# Swapping side chains on a nanobody against inositol monophosphatase

The target is inositol monophosphatase from Sphingomonadaceae, possibly a single domain of it: MSKIHLVFGGRVKDPRGLDFEDLGQIDVVGFFADYKAAEKAWRGAAQRTVDDAEMKYVVVHLHKLLEPELG

The starting nanobody, numbered sequentially like the target: QVQLQESGGGSVQAGGSLTLSCAASGYLEDHLLMGWFRQAPGKENEGVAAIIPASGRATYADSVKGRFTISRDNAKDTVYLRMNSLKPEDTAIYYCASIYIDTRRDEVIYYWGQGTQVTVSS

Predicted complex (target, then binder):
């Protein structure tokens, strides 16, 4: 089963949440079919921004986007 | 609720071009990311292209780089996928999808269109 991973990040108002301050400043790192590749990209981005506690990078599993919406 | 409506699919000969549209309800700039995904019969789903509506920054799968262009028109709340130099292997159902963040609930919300068929004959 193919899995699609997206890595993106940006500045959040609270590091515990997903309230990005400015959607125009979201950094899209890329799509990755392999979780290891996505994790490596995520770690690289997190490392490059380690000095900024409000920069947050996430991995999103896009295979969940391919499921029909309930409702 | 976000609703996504794809259009622009159809049949073309190899080497031809098509442009897909995805109209989103609400303000397009409020979506974190809009993207196109495709499913060919007997094949795994794959991401094709994505765009950040607020910035216009785009990313592409390697298989379509140089041939496909994603763009958006925030005034029309619509995302486009211009597909050039089409090959038979591009034949698939193409789905528009959205990642939206509900900041009140700190939730990532995913929306998925119904799909539009693209058929490329040799």
């Amino acid at each position: 089963m193919s899995k699609i991973h997206l890595v993106f990040g940006g500045r959040v108002k609270d590091p515990r949440g997903l309230d990005f301050e400015d959607l125009g400043q979201i950094d899209v790192v890329g799509f990755f079919a392999d979780y290891k590749a996505a994790e490596k990209a995520w770690r690289g981005a997190a490392q490059r921004t380690v000095d900024d506690a409000e920069m947050k990078y996430v991995v999103v599993h896009l295979h969940k986007l391919l499921e029909p919406e309930l409702g | 609720q976000v609703q996504l409506q794809e259009s622009g699919g159809g049949s073309v000969q190899a080497g031809g071009s098509l442009t897909l549209s995805c109209a989103a309800s609400g303000y397009l700039e409020d979506h974190l990311l809009m993207g196109w995904f495709r499913q060919a019969p007997g094949k795994e789903n794959e991401g094709v292209a994505a765009i950040i509506p607020a910035s216009g920054r785009a990313t592409y799968a390697d298989s379509v780089k140089g041939r496909f262009t994603i763009s958006r028109d925030n005034a029309k709340d619509t995302v486009y996928l211009r597909m050039n130099s089409l090959k038979p292997e591009d034949t698939a159902i193409y789905y528009c999808a959205s990642i939206y963040i509900d900041t009140r609930r700190d939730e990532v919300i995913y929306y998925w269109g119904q799909g539009t068929q693209v058929t490329v004959s040799s």

All structures and binding outcomes here are computed predictions, not measurements.

## 1. Y110V

Is the Y110V mutant predicted to bind more tightly than the starting design? Yes, more tightly, so it becomes the running best. The CDR3 tyrosine lies against target V60 and L65, whereas valine meets L62, and binder I99 picks up target L6. A compact side chain may let the loop settle better onto this hydrophobic patch.

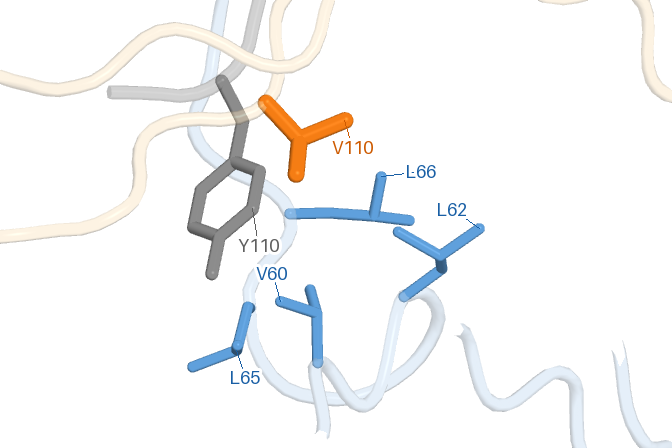
Y110V beside target V60, L62, L65 and L66, with the old side chain gray, the new one orange and target residues blue. Only one of the repeated predictions is pictured each time, with dashes for its possible hydrogen bonds; only those that persist from model to model count as bonds in the text.

## 2. L33Y

If the running best acquires L33Y, which way does predicted binding move? Downward, so leucine stays. This CDR1 residue touches target V28, and tyrosine adds L6 and F31. Extra contact need not help: the ring and its hydroxyl may be awkward to bury among these greasy residues.

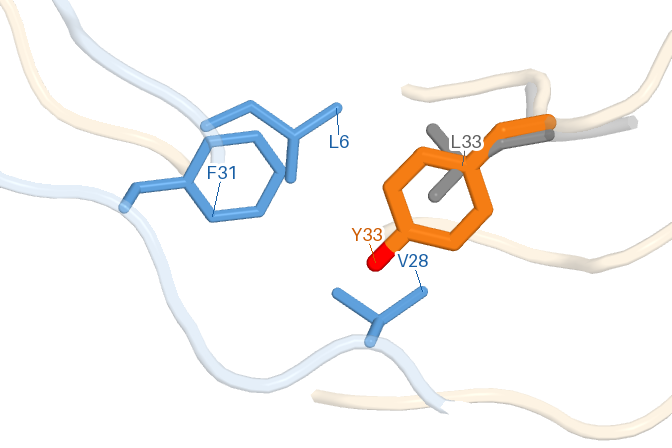
L33Y beside target L6, V28 and F31.

## 3. I52L

Would an I52L mutant be expected to outcompete the running best? Plausibly not; they look evenly matched, and the swap is set aside. Both isomers rest against target I26 and V28 from CDR2. Elsewhere, binder L33 gains target F31 and the framework gains L66, while binder L32 loses target F20.

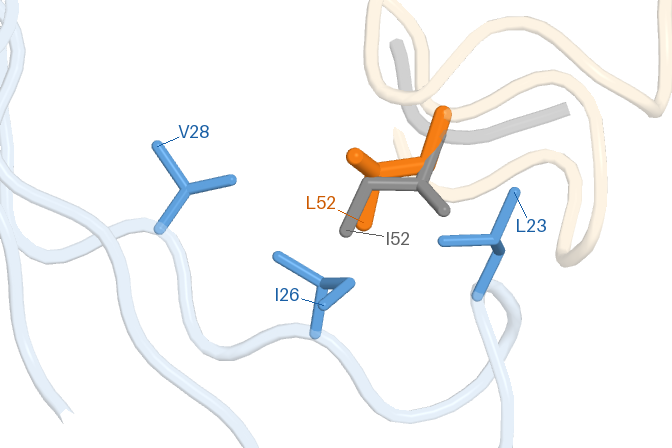
I52L beside target L23, I26 and V28.

## 4. E107S

Does the E107S mutant bind more tightly in the model? No, just as tightly, so the running best stands. Glutamate and serine alike only graze target L18 from CDR3, which suggests the charge contributes little.

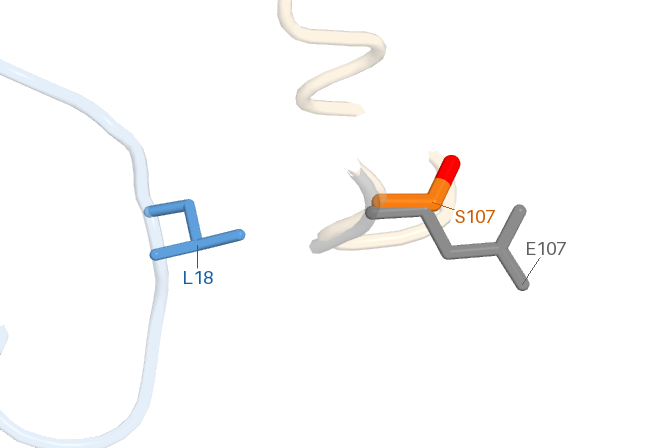
E107S beside target L18.

## 5. L32F, I99N and Y111L

Where does predicted binding go with L32F, I99N and Y111L together? Downward, and all three are dropped. In CDR1, phenylalanine keeps target F8, L23 and I26 but loses F20. In CDR3, I99 leans on target L6, while asparagine merely brushes L6 and L62; position 111 makes no lasting contact either way. A polar amide in a hydrophobic spot is a plausible cost, but no swap is isolated.

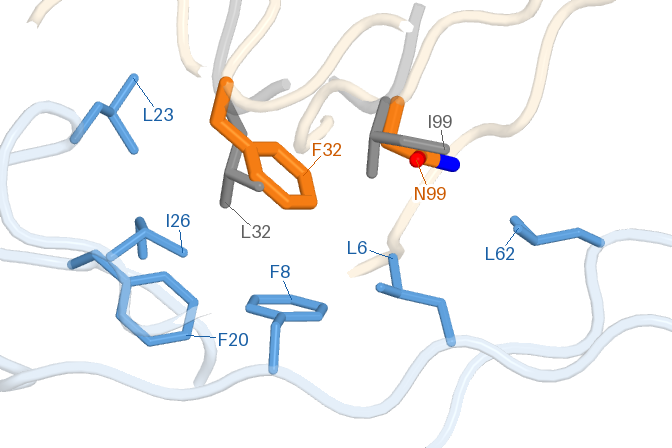
L32F and I99N beside target L6, F8, F20, L23, I26 and L62.

## 6. D30N, I52V and T103K

Would a mutant with D30N, I52V and T103K be expected to beat the running best? Plausibly not; it looks like a tie, and none is kept. CDR1 position 30 still skims target L23. The shorter V52 holds target I26 but lets go of V28, while K103 in CDR3 adds a salt bridge to target D19, which threonine only touches. Gains and losses may cancel.

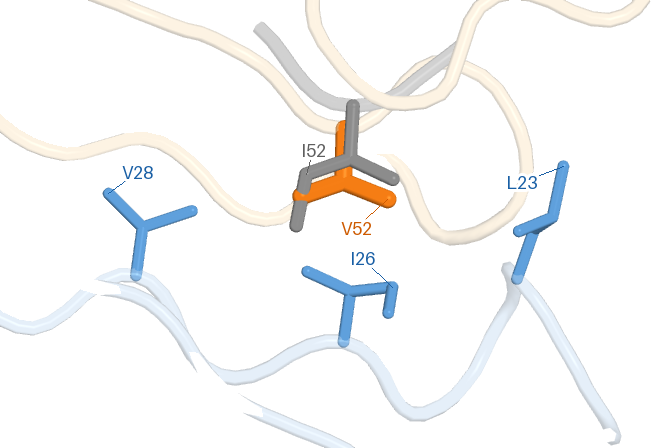
I52V beside target L23, I26 and V28.

## 7. L28E, D30N and D106L

Is the mutant with L28E, D30N and D106L predicted to bind more tightly? Yes, and all three swaps join the running best. CDR1 position 28 stays clear of the target, and position 30 hardly reaches L23. In CDR3, leucine keeps aspartate's contact with target G17 but gives up its hydrogen bond to the L18 backbone.

In the framework, Q39 gains a hydrogen bond to target S2 and E44 reaches A33, while binder L32 and I99 lose target F20 and L6. The binder may sit a little differently, though this mutant cannot say which swap is responsible.

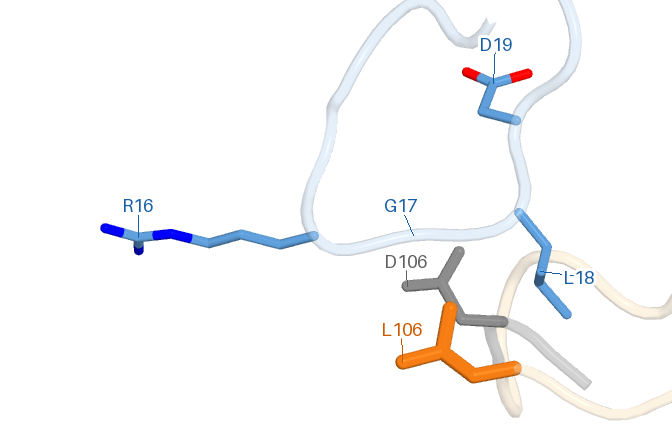
D106L beside target R16, G17, L18 and D19.

## 8. A54W

If the running best takes on A54W, which way does modelled binding move? Downward, so alanine stays. Both residues touch only target L23 from CDR2. The large indole finds no new partner and may be hard to accommodate.

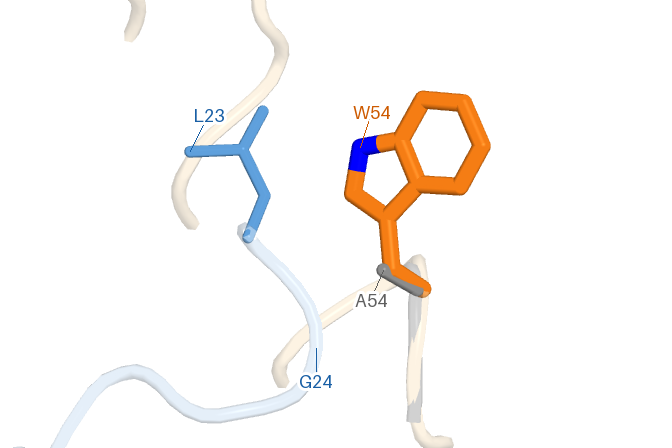
A54W beside target L23 and G24.

## 9. V110Y

Would a V110Y mutant be expected to outcompete the running best? No, it would plausibly lose by a wide margin, and valine stays. Here valine touches target L62 and L65, but the restored tyrosine reaches only L62. Binder E44 and A54 also lose target A33 and L23, as though the ring disturbs the wider fit.

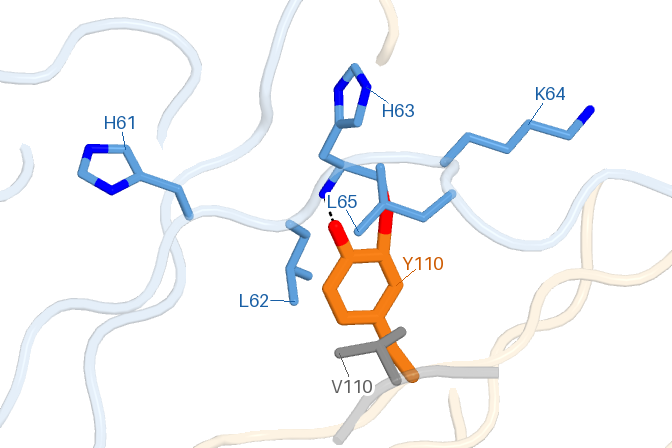
V110Y beside target H61, L62, H63, K64 and L65.

## 10. V108T

Does the V108T mutant bind more tightly in the prediction? No, far less tightly, so it is discarded. This CDR3 valine contacts target F8 and V60; threonine keeps only V60, and binder E44 loses target A33. The two side chains are nearly the same shape, so the likely problem is a hydroxyl replacing a methyl against a nonpolar surface.

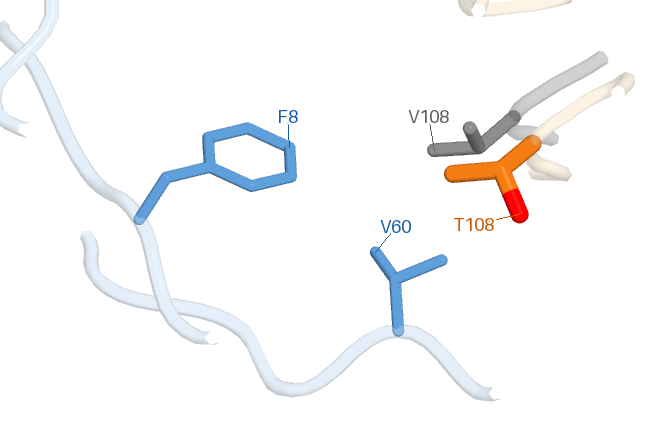
V108T beside target F8 and V60.

## 11. I52Y

What happens to predicted binding if the running best acquires I52Y? It falls steeply, and the swap is rejected. Isoleucine spans target I26 and V28, but tyrosine holds only V28, and nearby binder A50 loses target F31. The ring is probably too bulky for CDR2 to lie close to the target.

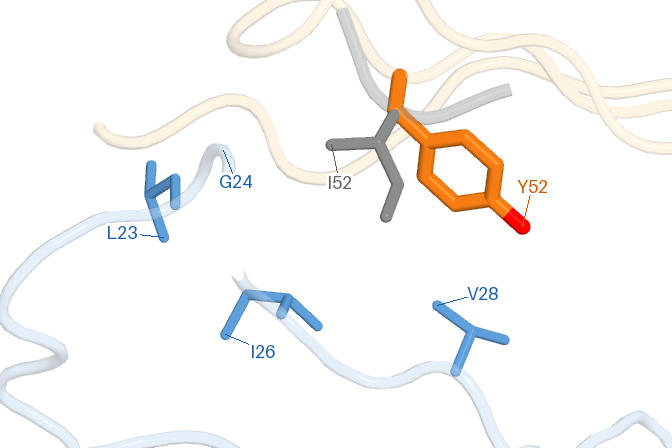
I52Y beside target L23, G24, I26 and V28.

## 12. N30D

Would an N30D mutant be expected to win against the running best? No, plausibly it would lose, so asparagine stays. This reversal suggests that D30N contributes to mutant 7's gain. Either residue only grazes target L23, and although binder E44 loses target A33, the contacts do not really explain the preference.

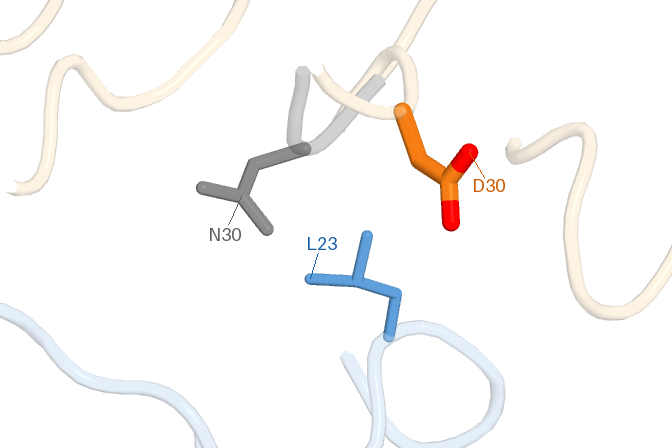
N30D beside target L23.

## 13. L33K, S55A and L106I

Is the mutant with L33K, S55A and L106I predicted to bind more tightly? No, far less tightly, and it is dropped. In the running best, L33 touches target L6, S55 in CDR2 hydrogen-bonds to the target G24 backbone, and L106 meets target G17. The mutant has no reliable placement, so its contacts are unknown. Burying a charge or losing that hydrogen bond could each hurt, but the swaps cannot be separated.

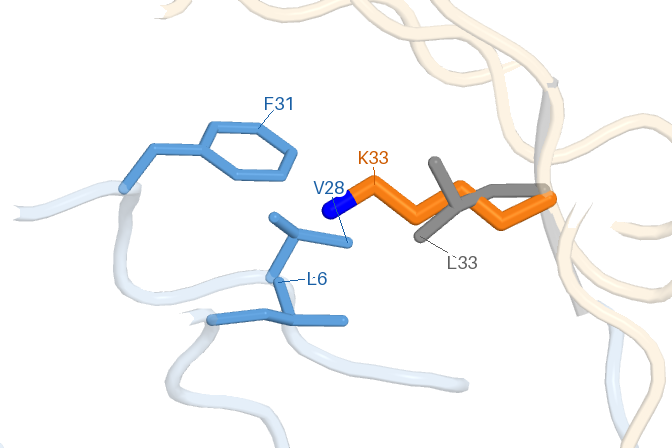
L33K, with the mutant laid onto the earlier design's pose, beside target L6, V28 and F31.

## 14. A54L

With A54L added to the running best, where does modelled binding go? Probably nowhere; it stays flat, and alanine remains. Leucine keeps target L23 and adds G24, which binder I52 now also touches. The site seems to have room for leucine, unlike tryptophan, without rewarding it.

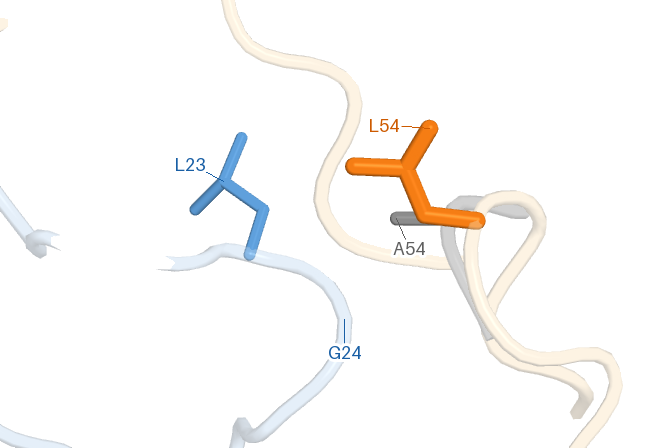
A54L beside target L23 and G24.

## 15. L32W, S55N and I101F

Would a mutant with L32W, S55N and I101F be expected to outcompete the running best? No, it would plausibly lose heavily, and none is kept. W32 adds target L23 to F8 and I26. N55 keeps the hydrogen bond to target G24 but otherwise loses touch with it, and F101 in CDR3 meets the same target F8, L18 and F20 as isoleucine.

Binder Q39, E44 and A54 lose target S2, A33 and L23. Two larger rings around target F8 may push the binder out of place, though no single swap can be blamed.

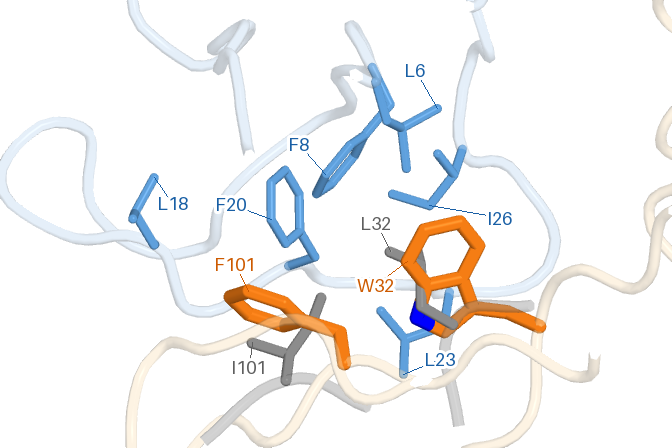
I101F and L32W beside target L6, F8, L18, F20, L23 and I26.

## 16. I52L

Is an I52L mutant predicted to bind more tightly than the current running best? Yes, more tightly, and leucine is carried forward. It touches target I26 and V28 just as isoleucine does. The gains lie in the framework, where N45 hydrogen-bonds to target S2 and W112 meets target M1. The same swap is neutral in mutant 3, so its benefit appears to depend on the swaps from mutant 7.

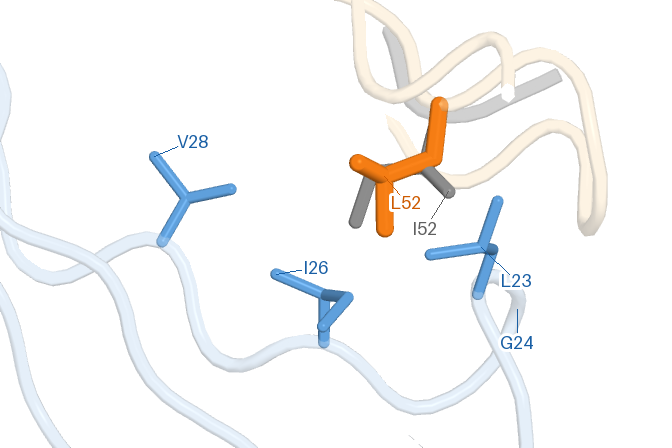
I52L beside target L23, G24, I26 and V28.

## 17. L52K, S55A and V108L

If the running best acquires L52K, S55A and V108L, which way does predicted binding move? Sharply downward, so all three are rejected. K52 still touches target V28 but trades hydrophobic contact with I26 for a hydrogen bond to its backbone. A55 loses serine's hold on target G24, while L108 keeps target F8 and V60. A weakened CDR2 grip is a reasonable inference, though the swaps are not tested singly.

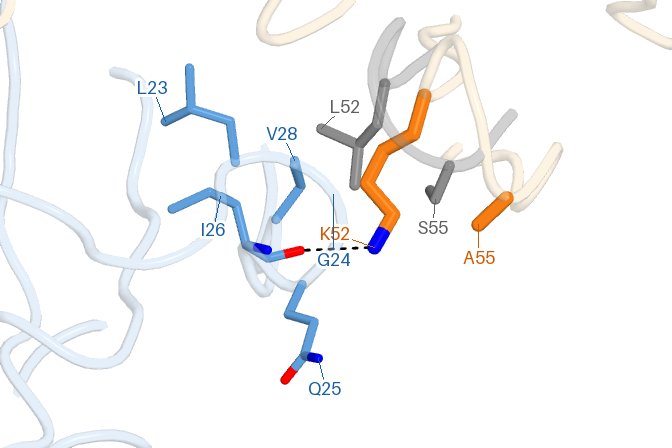
L52K and S55A beside target L23, G24, Q25, I26 and V28.

## What this target wants

The overall best is mutant 16, carrying L28E, D30N, I52L, D106L and Y110V: QVQLQESGGGSVQAGGSLTLSCAASGYEENHLLMGWFRQAPGKENEGVAAILPASGRATYADSVKGRFTISRDNAKDTVYLRMNSLKPEDTAIYYCASIYIDTRRLEVIVYWGQGTQVTVSS

It is predicted to bind far better than the start, with moderate confidence in the modelled interface.

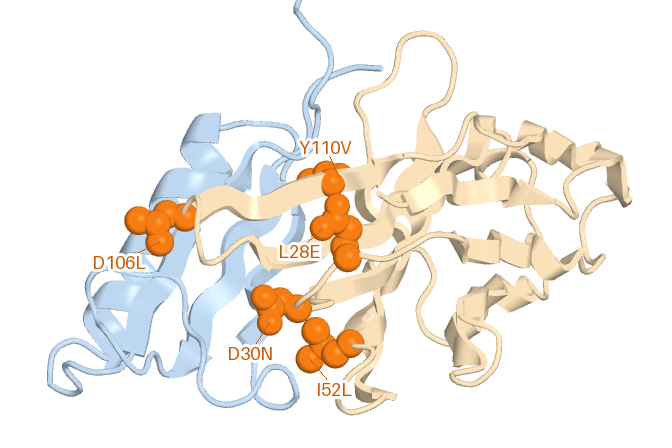
The whole final complex, with the target pale blue, the binder pale orange and side chains that differ from the start as orange spheres.

The predictions favor modest aliphatic side chains against the target's hydrophobic face. In CDR3, that means V108 against target F8 and V60, and V110 against L62, supported by binder I99 and I101. In the other loops, binder L32, L33 and L52 cover target F8, I26, V28 and F31, while alanine or leucine suits position 54.

Hydrogen bonds complete the modelled interface, from binder S55 and R57 to the target backbone at G24 and I26, and from framework Q39 and N45 to target S2. Framework F37 and W112 cover target I4 and L62. Asparagine is favored over aspartate at binder position 30, while E28 and L106 have no separate evidence of benefit.

The predictions argue against tyrosine at binder positions 33, 52 and 110, tryptophan at 54 and polar threonine at 108. Lysine at 33 or 52 and alanine at 55 are suspect too, though seen only in combinations. On this surface, they favor a close, nonpolar fit over extra bulk.